Client: The target is an AlpA family transcriptional regulator from Comamonadaceae: MPATAALTQPDSLLRVEPHITQRMGISRSSWWKGVKDGKFSPGIKLSPRVTVWKASEIDALIASIGK

The starting minibinder is: SNKHPMSKKEEEELTAQYTNETMYDVLMMMVKKKHPKGVNPDGSLMVDAVMDVVGTNMKEILAAEEVAKAAAKKKVAAKKAAAQ

This is the structural model for those sequences.
Amino acid sequence: MPATAALTQPDSLLRVEPHITQRMGISRSSWWKGVKDGKFSPGIKLSPRVTVWKASEIDALIASIGK
Amino acid sequence: SNKHPMSKKEEEELTAQYTNETMYDVLMMMVKKKHPKGVNPDGSLMVDAVMDVVGTNMKEILAAEEVAKAAAKKKVAAKKAAAQ
Repeated sequence: MPATAALTQPDSLLRVEPHITQRMGISRSSWWKGVKDGKFSPGIKLSPRVTVWKASEIDALIASIGK
Repeated sequence: SNKHPMSKKEEEELTAQYTNETMYDVLMMMVKKKHPKGVNPDGSLMVDAVMDVVGTNMKEILAAEEVAKAAAKKKVAAKKAAAQ
């Protein structure tokens, strides 16, 4: 695999279900409400219908709550 | 059971949901074809692999999404008809 753009700790892209809802312990609708309210970033659109978020961003959010 | 016919808003939301599911599968398959390790076991996608595939194949992805949306509308219509 050409890893020329890969980090030493590669990042992943998470969809709302099942990844974000399971990691954060919230519902799909609660996540989207937070996005609309500006609590969470709008994410990365891979296509008009597919939005994803970096796992590092989600893990940072979780770390900020769990302290 | 189905006492209330699906509203136009509910039909649009379900269509979007089915389109999203189909398109995620399409993206995952495209990533796996070019970057075999770009799809994690939990179905999440490696950043570099996805960005390469999307950046190289946007026209194909957009065309696939139009096909997926048409298929989703047909699936919702069939579900609505079956509920009567």

Consultant: Every structure and outcome here is computed rather than measured.

Client: What is your verdict on the first trial, Gly43→Arg + Glu65→Ala in the binder?

Consultant: Very unfavourable; predicted binding drops sharply. Gly43, in a loop, only grazes the target's His19, while Glu65, on the second helix, hydrogen-bonds to the target's Ser47 and Arg49 backbone and rests against Pro48. The variant has no reliable docked position, so there are no new contacts to read, and neither mutation can be singled out.

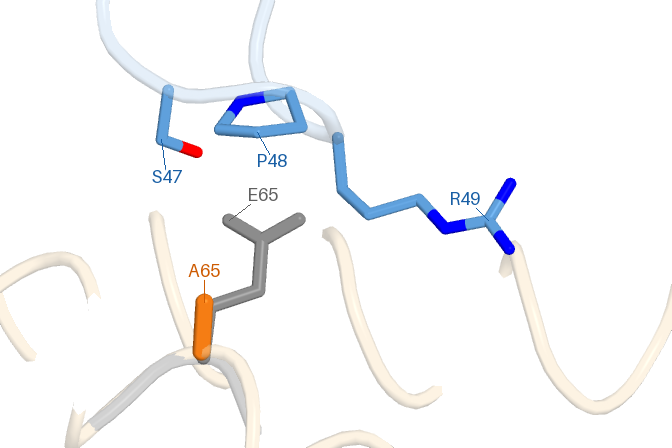
Glu65→Ala, overlaid on the earlier design's pose near Ser47, Pro48 and Arg49, with the old side chain gray, the new one orange and target residues blue. In every panel, a dashed line is a polar contact in that particular model; a bond that most other predictions lack is treated as absent in the text.

Client: How would Ala16→Glu + Gln17→Glu change the interaction?

Consultant: It is predicted to weaken it. On the first helix, Glu16 turns a simple contact with the target's Arg49 into a salt bridge, and Glu17 pairs with the target's Arg28, which glutamine hardly reaches. But the binder's Asn20 loses its hydrogen bonds to the target's Arg15 and Arg49 backbone. Exposed charge pairs may not repay that loss.

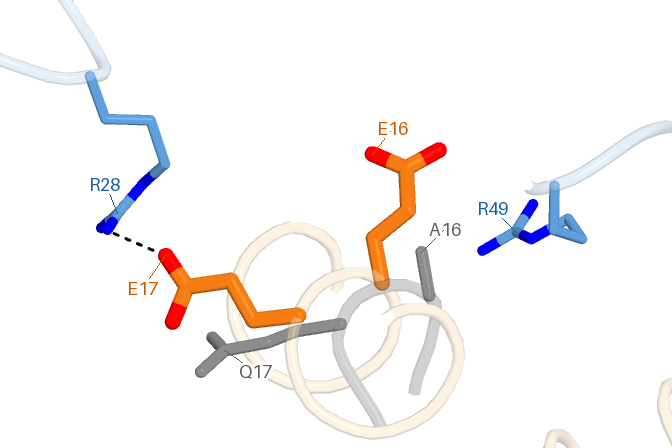
Ala16→Glu + Gln17→Glu, with the target's Arg28 and Arg49.

Client: Is the Ser44→Leu + Asp48→Glu variant a stronger binder than the incumbent, which is still the starting design?

Consultant: No, it is modelled as weaker. Leu44 lies against the target's Ser12, Leu14 and His19, which the loop serine only skims, while neither acid at 48 holds a contact. The binder's Asp42 loses its backbone hydrogen bond to His19, and its Lys69 nears the target's like-charged Arg49. Extra bulk may displace the loop, though the mutations are not separated.

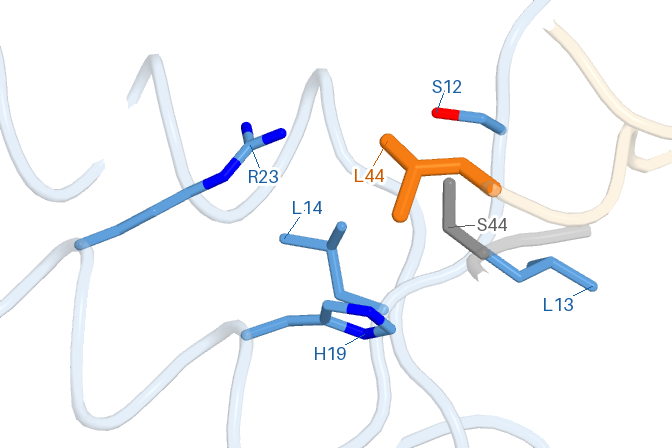
Ser44→Leu, with the target's Ser12, Leu13, Leu14, His19 and Arg23.

Client: Does Leu27→His + Asn40→His weaken binding?

Consultant: Yes, severely, according to the prediction. His27, on the first helix, still meets the target's Leu46 and Val50, but brings a polar ring to a greasy patch. In the loop, His40 loses the hydrogen bond asparagine makes to the target's Ser12. The binder's Asn20 and Glu65 also lose hydrogen bonds, so several things could contribute.

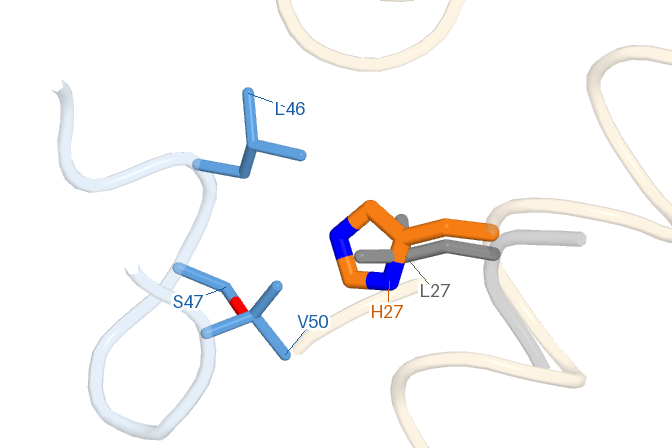
Leu27→His, with the target's Leu46, Ser47 and Val50.

Client: How do you rate Ala16→Met + Met46→Ile?

Consultant: Unfavourably; expected binding goes down. Met16 makes less contact with the target's Arg49 than alanine does, while Ile46, in the loop, keeps methionine's contact with the target's Pro10. The binder's Asn20 again loses its hydrogen bonds to Arg15 and Arg49, which suggests the first helix sits a little differently.

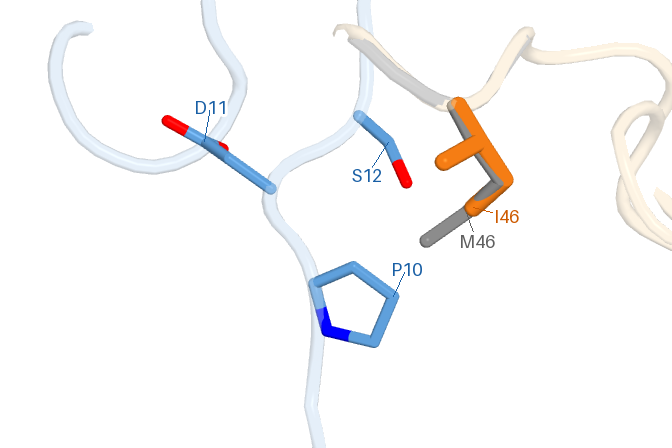
Met46→Ile, with the target's Pro10, Asp11 and Ser12.

Client: What would Asp48→Ser alone do to the interaction?

Consultant: It is predicted to weaken it greatly. Neither side chain at this second-helix position touches the target consistently, so the contacts do not explain the result.

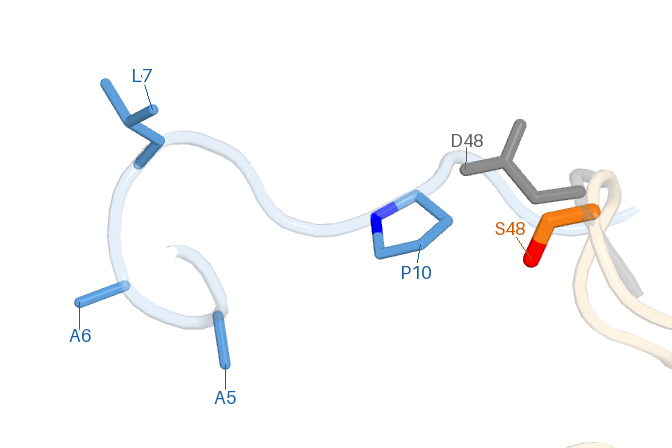
Asp48→Ser, with the target's Ala5, Ala6, Leu7 and Pro10.

Client: Does His35→Phe + Val47→Met bind more strongly than the incumbent?

Consultant: Yes, it is modelled as stronger, and becomes the incumbent. Met47, early in the second helix, keeps valine's backbone hydrogen bond to the target's Asp11 and its packing against Asp11 and Leu13, while trading Ser12 for Lys54. Its longer reach may help. Loop position 35 makes no lasting contact with either ring, but could act through the fold, so the credit stays with the pair.

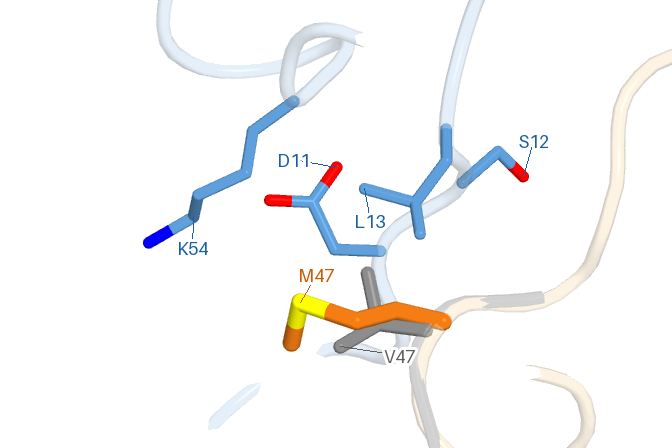
Val47→Met, with the target's Asp11, Ser12, Leu13 and Lys54.

Client: Does adding Ala16→Met + Asp48→Ser weaken binding?

Consultant: Yes, the predicted loss is large. Met16 gives up alanine's faint contact with the target's Arg49, and position 48 still holds none. The binder's Asn20 loses its hydrogen bond to the Arg49 backbone, and its Leu27 leaves the target's Leu46. Either mutation could be responsible.

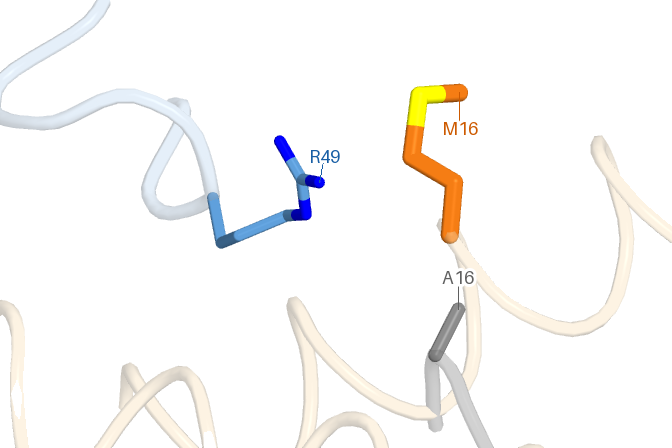
Ala16→Met, with the target's Arg49.

Client: What verdict would you give Glu65→Ser?

Consultant: Favourable; predicted binding goes up, and this is the new incumbent, keeping Phe35 and Met47. Serine gives up glutamate's contacts with the target's Ser47 and Pro48 but still touches and hydrogen-bonds to Arg49. Farther away, the binder's Glu13 gains a salt bridge to the target's Lys36 and its Gln17 settles against Trp32, while its Leu27 leaves Leu46 and Val50. A small polar residue may let the binder seat differently and engage that target helix.

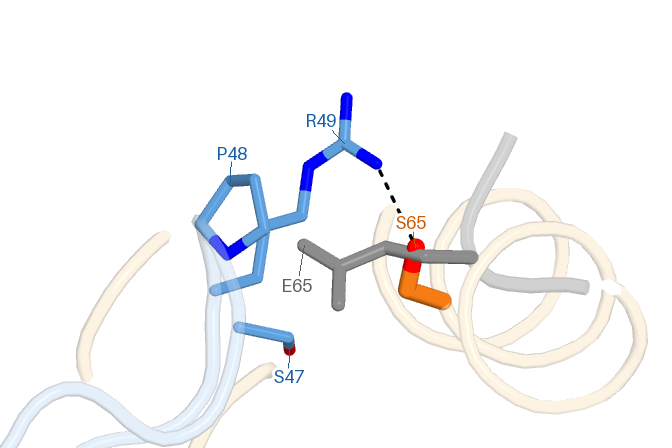
Glu65→Ser, with the target's Ser47, Pro48 and Arg49.

Client: How would Glu13→Arg affect the interaction?

Consultant: It would be expected to weaken it greatly. Glu13, on the first helix, lies against the target's Lys36 and pairs with its charge. Arginine loses that and merely brushes the target's Ser29. As a lone mutation, it supports the inference that an acid suits this spot.

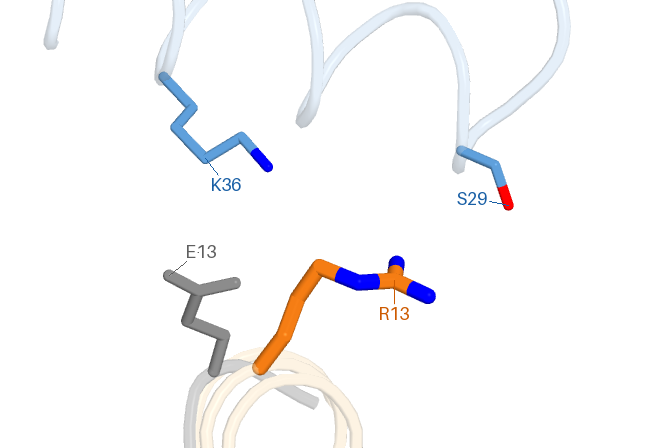
Glu13→Arg, with the target's Ser29 and Lys36.

Client: Is Met47→Gln stronger than the incumbent?

Consultant: No, it is predicted to be about equivalent, so methionine stays. Glutamine keeps the backbone hydrogen bond to the target's Asp11 and the contact with Leu13, but no longer packs against Asp11 or Lys54. That extra packing seems dispensable in this design.

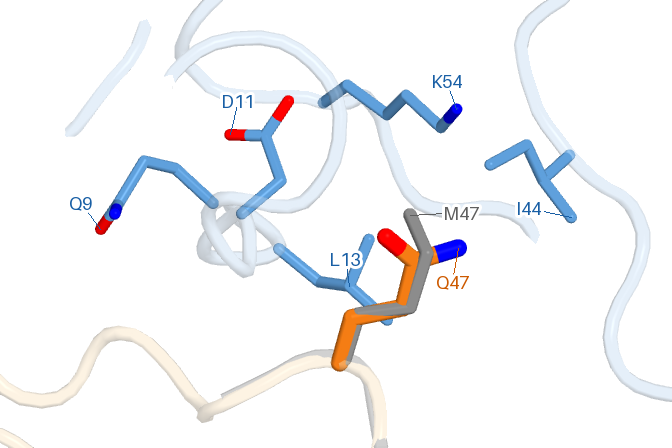
Met47→Gln, with the target's Asp11, Leu13 and Lys54.

Client: Does Glu21→Asp + Met47→Leu weaken binding?

Consultant: Yes, by a wide margin in the model. On the first helix, Asp21 replaces a backbone hydrogen bond to the target's Arg15 with a salt bridge. Leu47 keeps the target's Asp11 and Leu13 but misses Lys54. Since glutamine misses Lys54 harmlessly, I suspect the accompanying change more: the binder's Glu13 and Gln17 let go of Lys36 and Trp32 as its Leu27 returns to Leu46 and Val50.

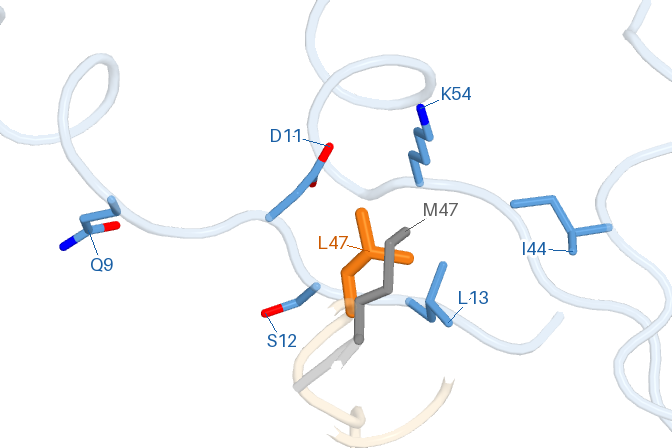
Met47→Leu, with the target's Asp11, Leu13 and Lys54.

Client: And your verdict on Asp42→Tyr + Lys69→Gln?

Consultant: Very unfavourable; computed binding falls steeply. Asp42, in the loop, makes a backbone hydrogen bond to the target's His19. Lys69, on the second helix, touches the target's Arg49 despite their like charges. Removing that repulsion sounds helpful, but the variant finds no dependable binding position. A bulky tyrosine may upset the loop, though that remains a guess.

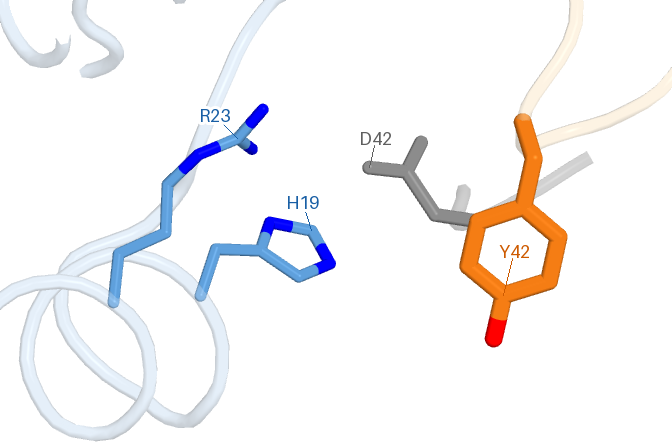
Asp42→Tyr, with the target's His19 and Arg23.

Client: How would Asn20→Gln + Met46→Asn change the interaction?

Consultant: It is predicted to weaken it substantially. Asn20, on the first helix, now nestles against the target's Trp32 and Thr51. The longer glutamine keeps the hydrogen bond to the Thr51 backbone but packs against the target's Val50 instead. Position 46 makes only glancing contact either way. The binder's Glu13 and Gln17 again lose Lys36 and Trp32, which may account for the drop.

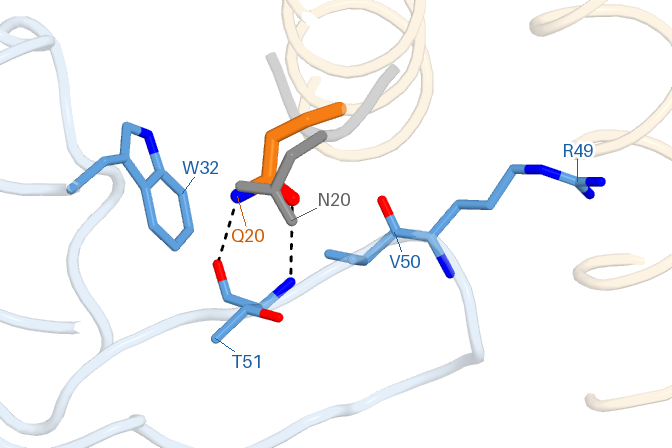
Asn20→Gln, with the target's Trp32, Arg49, Val50 and Thr51.

Client: Does Asp48→Ser make the present incumbent a stronger binder?

Consultant: No, the two are modelled as roughly equivalent, and Asp48 stays. Neither residue holds a target contact. The same mutation is very costly in the starting design, so its effect appears to depend on the surrounding sequence, in a way the contacts do not reveal.

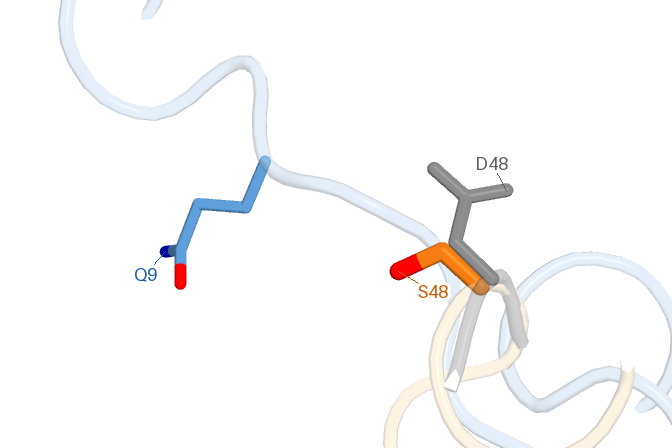
Asp48→Ser, with the target's Gln9.

Client: Does Asn20→Gln + Asn40→Tyr weaken binding?

Consultant: Yes, heavily, in the prediction. Gln20 keeps the target's Trp32 and Thr51 this time and adds Val50. Tyr40 leans on the target's Ser12 without asparagine's hydrogen bond, and the binder's Tyr24 loses both its hydrogen bond to the Leu13 backbone and its contact with Leu14. Added packing apparently cannot replace those polar links, although neither mutation is tried alone.

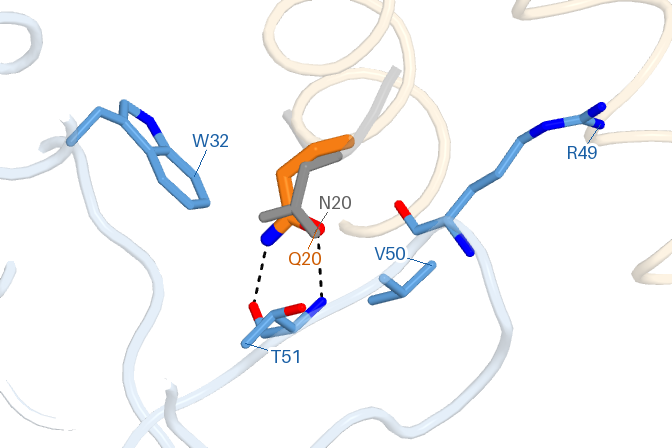
Asn20→Gln, with the target's Trp32, Arg49, Val50 and Thr51.

Client: How do you judge Glu21→Tyr?

Consultant: Very unfavourable; predicted binding goes far down. Tyrosine swaps the backbone hydrogen bond to the target's Arg15 for packing against it, and hydrogen-bonds to the target's Glu17. Meanwhile the binder's Glu13 and Gln17 lose Lys36 and Trp32. The same loss accompanies aspartate here, so glutamate may be the better fit for keeping the first helix in place.

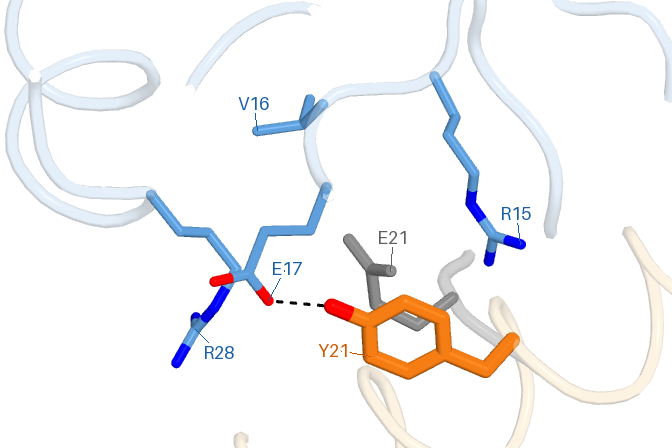
Glu21→Tyr, with the target's Arg15, Val16, Glu17 and Arg28.

Client: What would Met51→Leu + Met58→Arg do to the interaction?

Consultant: It is expected to weaken it greatly. Both sit on the second helix. Leu51 scarcely reaches the target's Leu46, which methionine rests against, and Arg58 drops the contact with the target's Ser47. The binder's hold on Lys36 and Trp32 goes too. Long, uncharged side chains may suit this target strand better, though the pair hides which matters more.

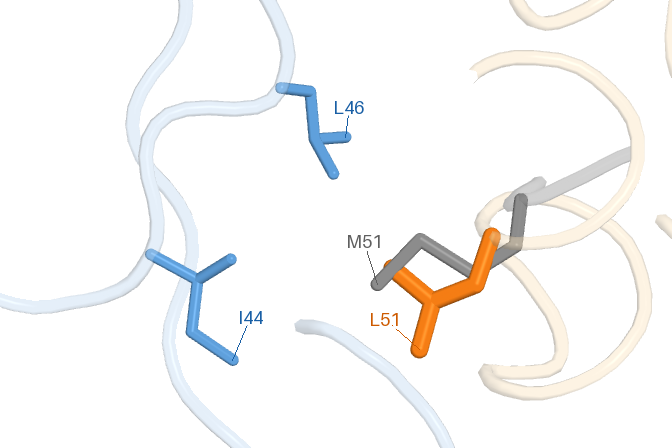
Met51→Leu, with the target's Ile44 and Leu46.

Client: Is Val54→Phe a stronger binder than the incumbent?

Consultant: No, it is predicted to be much weaker. Valine, on the second helix, touches the target's Leu46, and phenylalanine spreads onto its Ser47 and Val50 as well. But the binder's Val50, Met58 and Leu62 lose their respective contacts with Leu46, Ser47 and Pro48. The ring probably props the helix away from the target.

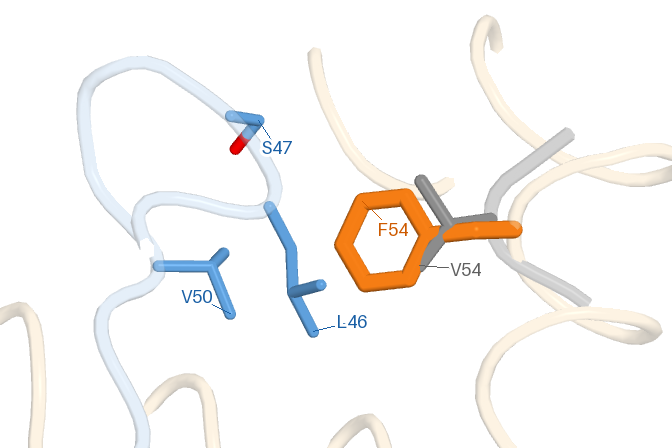
Val54→Phe, with the target's Leu46, Ser47 and Val50.

Client: Which design comes out best overall?

Consultant: The one carrying His35→Phe + Val47→Met + Glu65→Ser. It is predicted to bind far better than the start, with a confidently modelled interface.

Its sequence is: SNKHPMSKKEEEELTAQYTNETMYDVLMMMVKKKFPKGVNPDGSLMMDAVMDVVGTNMKEILAASEVAKAAAKKKVAAKKAAAQ

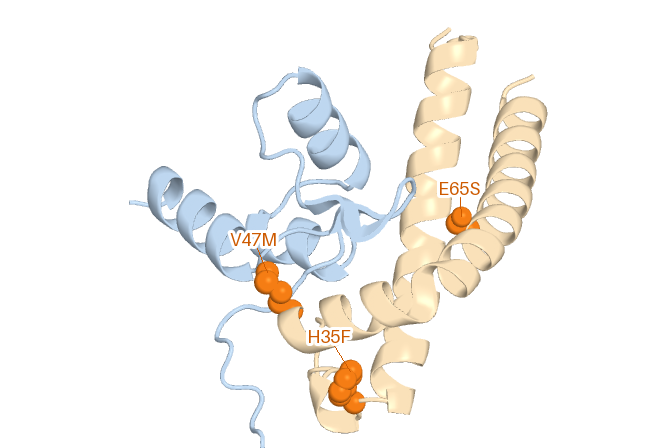
The whole final complex, with the target pale blue, the binder pale orange and side chains that differ from the start as orange spheres.

Client: So what does this target want from a binder?

Consultant: Along the binder's first helix, the predictions favour an acid at 13 for the target's Lys36, Gln17 against Trp32, and a compact Asn20 bonding to the Thr51 backbone. Glu21 and Asp25 engage the target's Arg15, and Tyr24 lies along its Leu13 to Arg15.

In the binder's loop, they favour keeping Asn40 for the target's Ser12, with backbone hydrogen bonds from Asp42 and Ser44 to His19 and from Leu45 to Leu13. Position 47 bonds to the target's Asp11 through its backbone and accepts methionine or glutamine.

On the second helix, the binder's Val50, Met51, Val54, Met58 and Leu62 form a hydrophobic face for the target's Leu46 to Pro48. Position 54 prefers valine to a large ring, and 65 prefers a small serine to glutamate beside the target's Arg49.

The predictions argue against a positive charge at 13, aromatic bulk at 21 or 54 and, less certainly because those mutations come in pairs, larger residues at 16, 20 or loop positions 40 and 42 to 44. Above all, they disfavour a new salt bridge or extra packing that costs existing hydrogen bonds or the hold on the target's Trp32 and Lys36.